# Mutating a minibinder against a DUF7674 protein

A tyrosine near the start of a helix is the landmark of this site on the target, a DUF7674 domain-containing protein from Gammaproteobacteria. The binder is an 80-residue helical miniprotein. Nothing here is measured in a lab: the structures are predicted, and each effect is judged from the computed interface.

Target sequence: MEPEKIASILLLEFPEFSKSADLKEGPYSILGNFAIYLRDGITDNTIRNDELDRAFYFLNEIGSSENNRETQNQFVVGVLEILADTEESVNVMKQRLKGQALELFERVLAGWNNA

Starting binder: MAKKLLKIIEEMLKEIENSEDPAEALVEVYLDKIEEIRKFKKKDIVYKLLYMHNVLRSTGDLDEAIKILKEAIKEVEKML

Backbone model:
Amino acid sequence: MEPEKIASILLLEFPEFSKSADLKEGPYSILGNFAIYLRDGITDNTIRNDELDRAFYFLNEIGSSENNRETQNQFVVGVLEILADTEESVNVMKQRLKGQALELFERVLAGWNNA
Amino acid sequence: MAKKLLKIIEEMLKEIENSEDPAEALVEVYLDKIEEIRKFKKKDIVYKLLYMHNVLRSTGDLDEAIKILKEAIKEVEKML
């Protein structure tokens, strides 16, 4: 999946995110900005369940996709690492991620705990 | 550890600036080094380098991307 296509889908499917998104940063930054939006929404308990369900459907689709090197970097570094920042976001990620997305996230968590 | 991280990032800057195609070099060097850099567990530095890459790829602004890399170097220097 390409970063530009991912950005278009996110801006279409998440109107509240789209209102706050800094489009000046361009399509490569949108996925990471979405991760911050999602992390903060989870942590502050300001994101609706239907939006959360849609968000995790999309994250699971990205994680199960065959991604080029740049998209994989954006997902691991720009999304999974950001969503590992708070206990609240970690708990939701563990509950809602599936398959390859969950396996990647567990590796991110192991990396932070592996001294 | 901060000394090793600084050396890696400084070498990234040198490779980019010495290349015949600095924009292409920036992307390749970032993708080649980011996994090693992540092992230093300096999230702010990792996010800044991701931002550097994303600025270049989204806008083509090589000068701004190099500026961000130099800012990352300064931030790591403060950790020494």

Each round mutates the current lead, initially the starting binder. Mutated positions always belong to the binder, and their contact partners to the target.

## Round 1: Y47Q, L50F

On binder helix 3, Y47 rests against target I82 and L50 against V77. The variant is predicted to bind far better and becomes the lead. Q47 hydrogen-bonds to the V77 backbone, while F50 spreads over Q74, V77 and G78. Glycine's missing side chain probably leaves room for the ring, though either mutation could drive the gain.

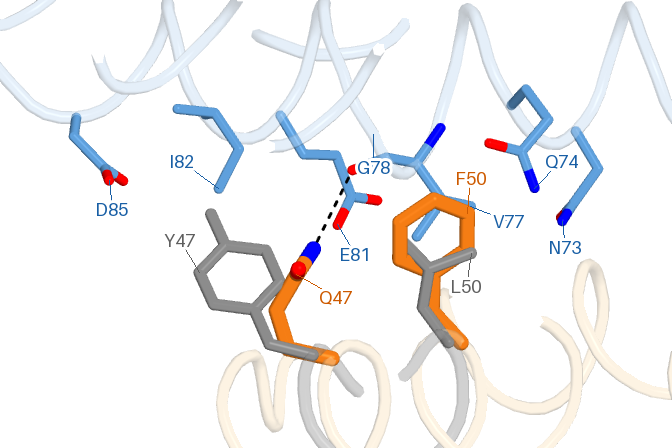
L50F and Y47Q near target Q74, V77, G78 and I82, with old side chains gray, new ones orange and target residues blue. Here and below, any dashes link polar atoms that lie close in one sampled model; the discussion ignores those that don't recur across predictions.

## Round 2: K43R, V46Y, F50L

K43 forms a salt bridge with target D85 and contacts E81 and W112, V46 grazes V77 and E81, and F50 covers the G78 patch. The trio comes out far behind in the prediction, with no reliable placement. Losing the ring may contribute, as may crowding near E81.

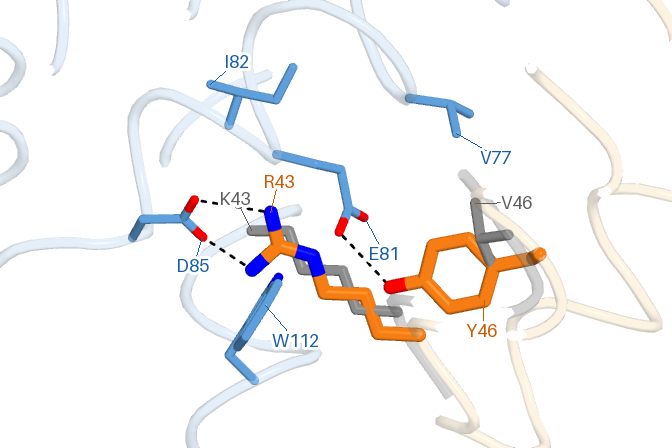
K43R and V46Y beside target E81, D85 and W112.

## Round 3: D44A, S58N, K78E

S58 touches target G26 and hydrogen-bonds to the E25 and Y28 backbones; D44 and K78 have no lasting contacts. Predicted to bind better, this variant takes the lead. N58 keeps those bonds, adds one to S29 and fits against E25 and Y28. The amide's longer reach is a plausible cause, although it is not tested alone.

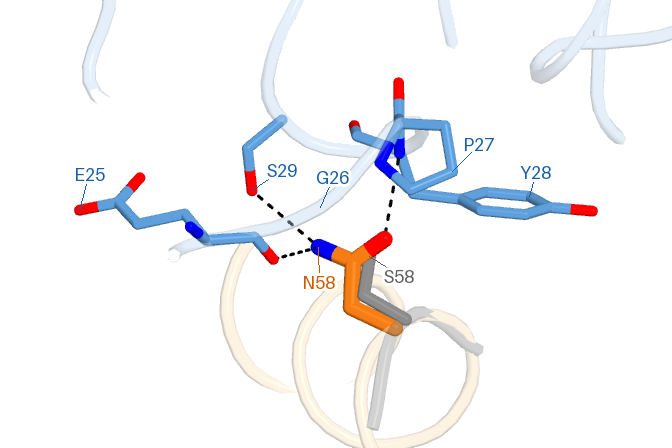
S58N beside target E25 through S29.

## Round 4: E28Q, Y30R, H53Q

Binder E28 pairs with target R69, Y30 hydrogen-bonds to N73, and H53 lies against Y28 and bonds to E70. The prediction puts the variant far behind, and its position is uncertain. Removing an acid and adding a base near R69 may be unfavorable, as may losing both rings.

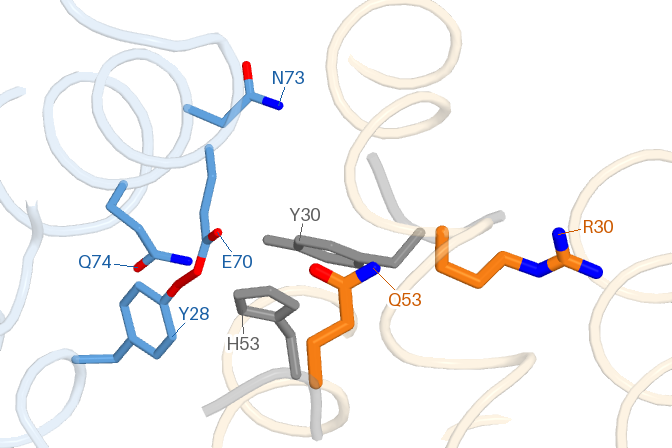
H53Q and Y30R near target Y28, E70 and N73.

## Round 5: R38F, N54S

R38 makes a salt bridge with target E81, and N54 hydrogen-bonds to Q74 and the Y28 backbone. This pair is predicted to bind far worse, without a dependable pose. Phenylalanine cannot complement an acid, and serine may be too short to span both partners.

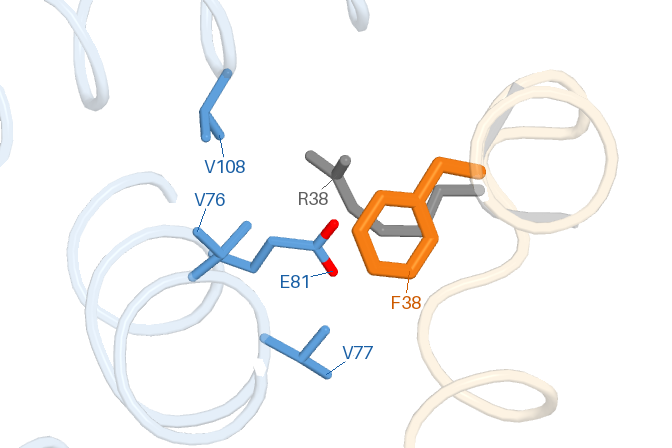
R38F, overlaid on the earlier design's pose, near target V77 and E81.

## Round 6: M1S, K39A

Neither the N-terminal M1 nor K39 on helix 2 touches the target consistently. The variant comes out ahead in the prediction and is the new lead. Neither replacement makes steady contact, though binder K41 picks up a hydrogen bond to the target N114 backbone. The contacts do not explain how these mutations help.

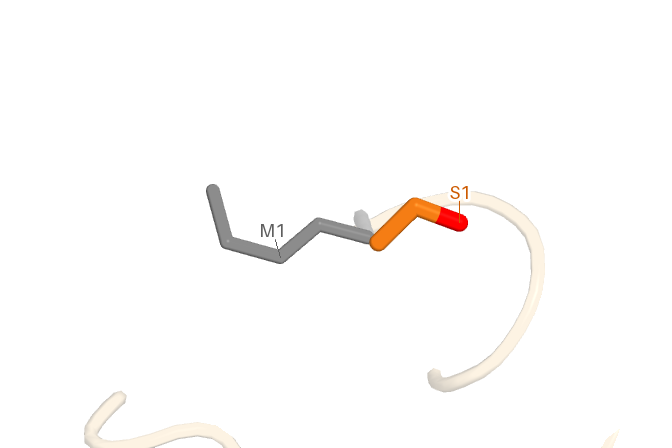
M1S, with no target residue close enough to draw.

## Round 7: Q47Y, N58S

Q47 now hydrogen-bonds to target E81 as well as the V77 backbone, and N58 engages the E25–S29 stretch. Restoring both starting residues leaves the design far behind in the prediction. Y47 merely leans on V77, and S58 only brushes Y28. The lost hydrogen bonds suggest that at least one amide matters.

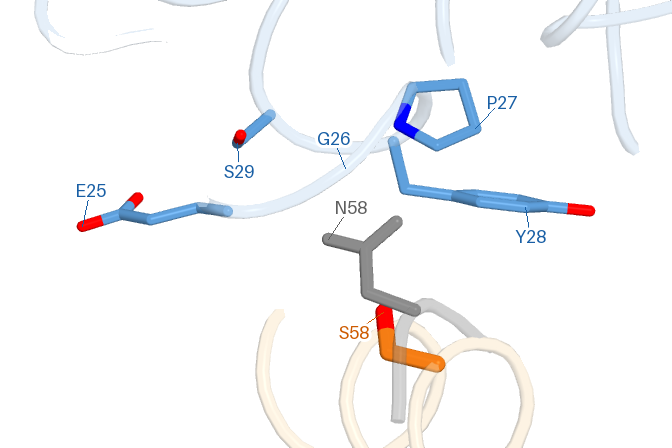
N58S beside target E25 through S29.

## Round 8: R38L, N58K

R38 pairs with target E81, while N58 bonds to S29 and the neighboring backbone. Binding is predicted to be far worse, and no clear pose emerges. Leucine gives up the charge pair, and lysine, unlike an amide, can only donate hydrogen bonds.

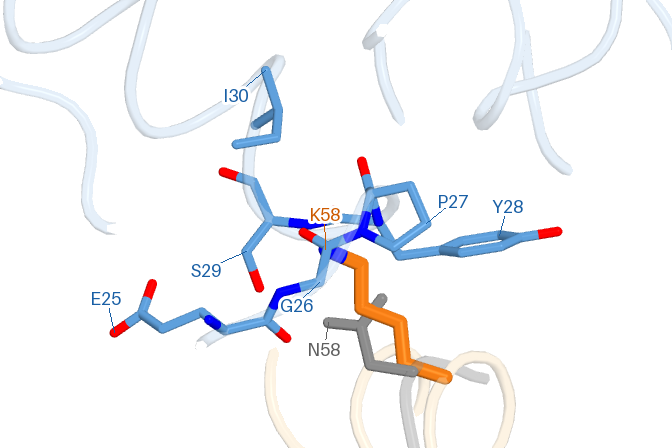
N58K, overlaid on the earlier design's pose, beside target E25 through I30.

## Round 9: L31F, V46Y

L31 on helix 2 nestles among target R69, E70 and N73, and V46 skims V77 and E81. The variant falls far behind in the prediction. F31 keeps the same partners, and Y46 bonds to E81 and touches W112. However, binder D32 loses its salt bridge to R69, and binder K41 its G111 contact and N114 hydrogen bond. The added bulk may shift the binder at the expense of existing contacts.

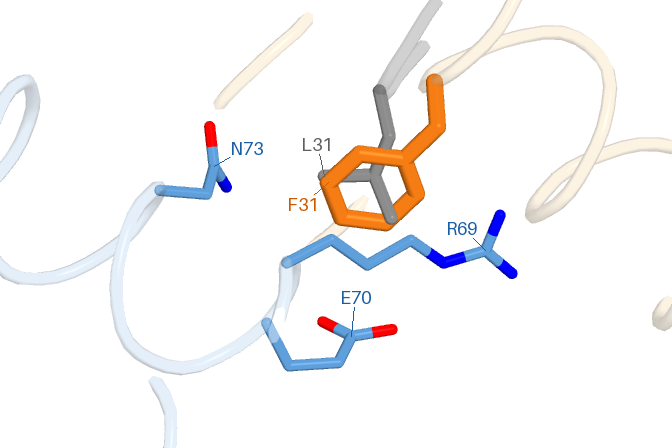
L31F among target R69, E70 and N73.

## Round 10: V27R, N54F

V27 lightly contacts target E70, and N54 links Y28 and Q74. The result is predicted to bind far worse, with no trustworthy placement. A phenyl ring cannot replace the amide's hydrogen bonds, and arginine may crowd the E70 region.

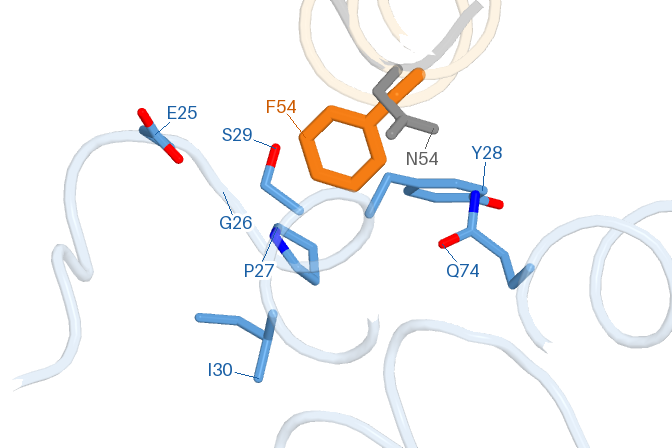
N54F, overlaid on the earlier design's pose, near target Y28 and Q74.

## Round 11: V27E, L31Q, R57N

V27 and L31 both border target E70, while R57 forms a salt bridge with it and lies against Y28. These mutations come out far behind in the prediction, leaving the pose unresolved. Adding an acid near E70 while removing its positive partner could cause repulsion.

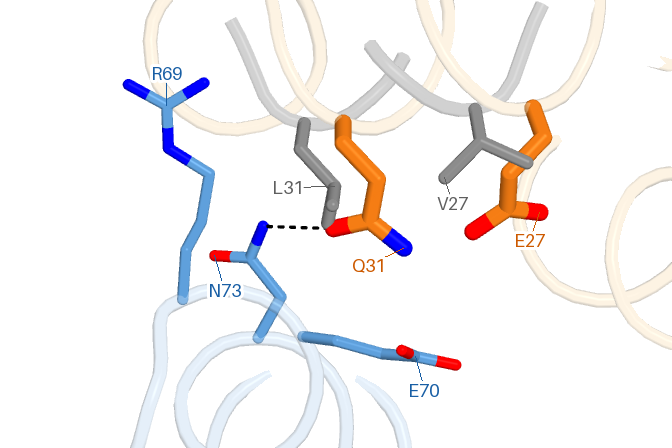
L31Q and V27E near target R69, E70 and N73.

## Round 12: R38M, K41L, N58M

R38 meets target E81, K41 reaches from a loop to G111, N114 and A115, and N58 sits along E25–S29. The variant is predicted to bind far worse and has no convincing placement. Each mutation swaps a polar group for a hydrophobic one, probably leaving target partners unsatisfied.

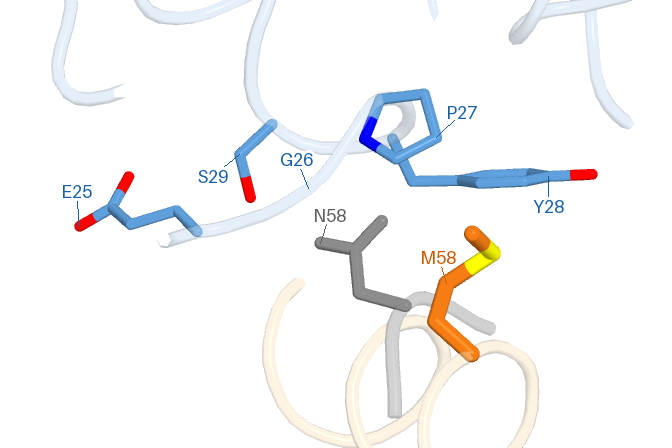
N58M, overlaid on the earlier design's pose, beside target E25 through S29.

## Round 13: D32Y, R57V

D32 and R57 form salt bridges with the adjacent target residues R69 and E70, respectively. In the prediction, the variant lands far behind and lacks a reliable pose. Neither replacement is charged, so losing this matched arrangement is a likely cost.

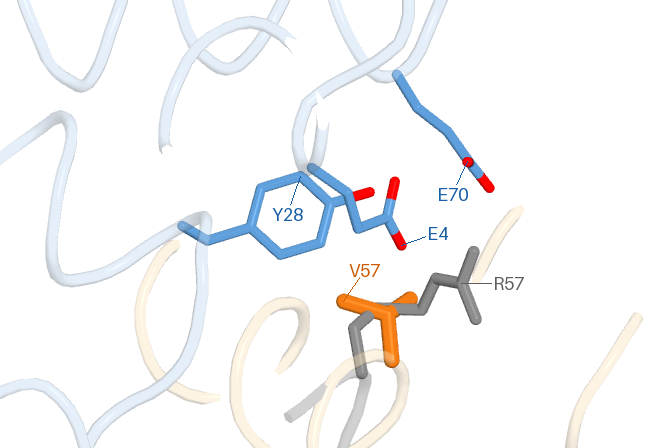
R57V near target Y28 and E70.

## Round 14: E35F, F50W

E35 has no regular target partner, and F50 covers target Q74, V77 and G78. The pair is predicted to bind far worse. F35 gains V76, and W50 additionally touches G32 and hydrogen-bonds to Q74. Meanwhile, binder Q47 loses its bond to the V77 backbone, and binder K41 and K43 part from target G111 and W112, respectively. Either larger side chain may be prying its neighbors away.

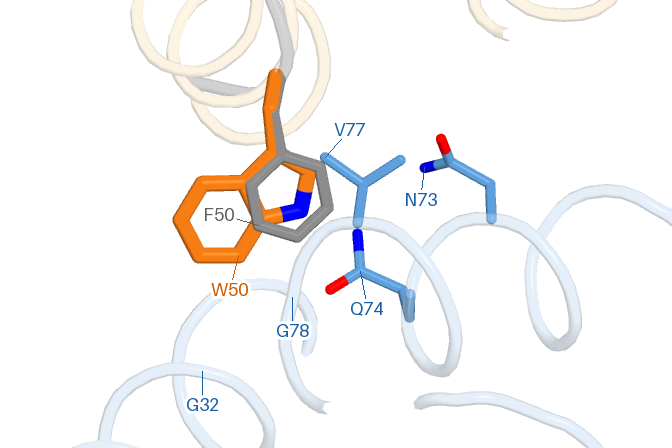
F50W near target G32, Q74, V77 and G78.

## Round 15: D32Q, K43Y, N58M

D32 pairs with target R69, K43 with D85, and N58 bonds along E25–S29. This combination comes out far behind in the prediction, its placement unclear. Neutralizing both charges and removing the amide probably weakens several parts of the interface at once.

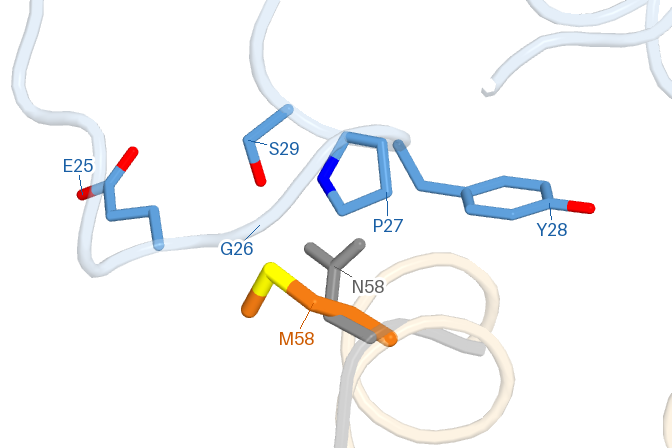
N58M, overlaid on the earlier design's pose, near target G26, Y28 and S29.

## Round 16: H53V, N58W

H53 and N58 both contact target Y28, with H53 also bonding to E70. The variant is predicted to bind far worse, and no credible pose appears. Valine's side chain cannot hydrogen-bond, and tryptophan may be too large for the space beside G26.

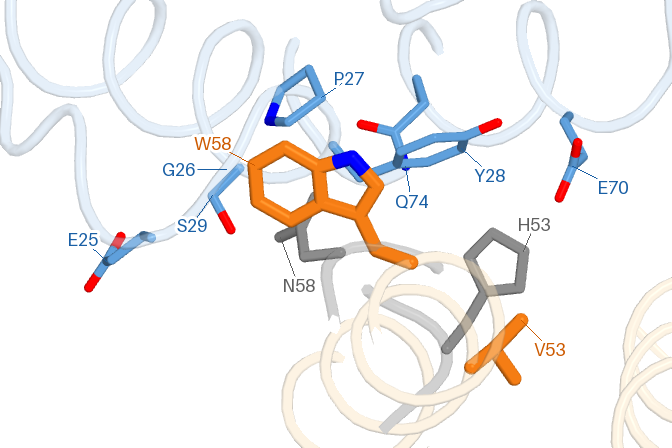
N58W and H53V, overlaid on the earlier design's pose, near target G26, Y28 and E70.

## The final design

The overall best is the round 6 lead, carrying M1S, K39A, D44A, Y47Q, L50F, S58N and K78E. It is predicted to bind far better than the start, with a confidently modelled interface.

Final binder: SAKKLLKIIEEMLKEIENSEDPAEALVEVYLDKIEEIRAFKKKAIVQKLFYMHNVLRNTGDLDEAIKILKEAIKEVEEML

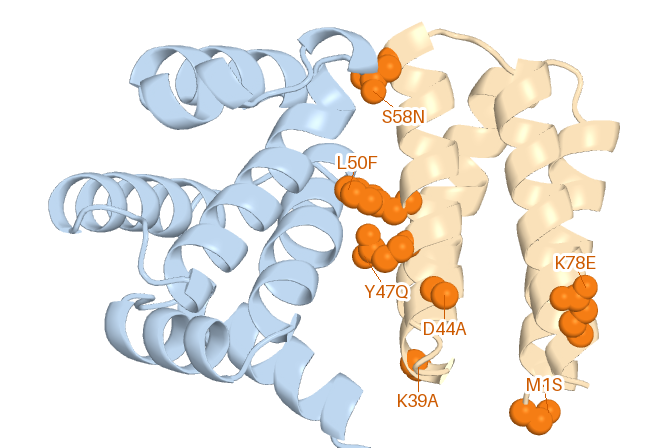
The final complex, with the target pale blue, the binder pale orange and side chains that differ from the start as orange spheres.

## What this target wants

Every round changes several positions, so individual preferences are inferences. On binder helix 3, the predictions favor phenylalanine at 50 over target G78, and amides at 47, 54 and 58 that hydrogen-bond to the target backbone. Binder H53 and R57 combine contact with target Y28 and polar bonds to E70.

On helix 2, they favor keeping leucine at 31 and tyrosine at 30 against target N73. Complementary charges surround this center: binder E28 and D32 face target R69, binder R38 faces E81, and binder K43 faces D85. Binder K41 holds the target's C-terminal end.

The predictions disfavor combinations that remove salt bridges, replace the amides, or add bulk at binder positions 31, 46 and 50. Extra contacts appear to be a poor trade when they displace established ones.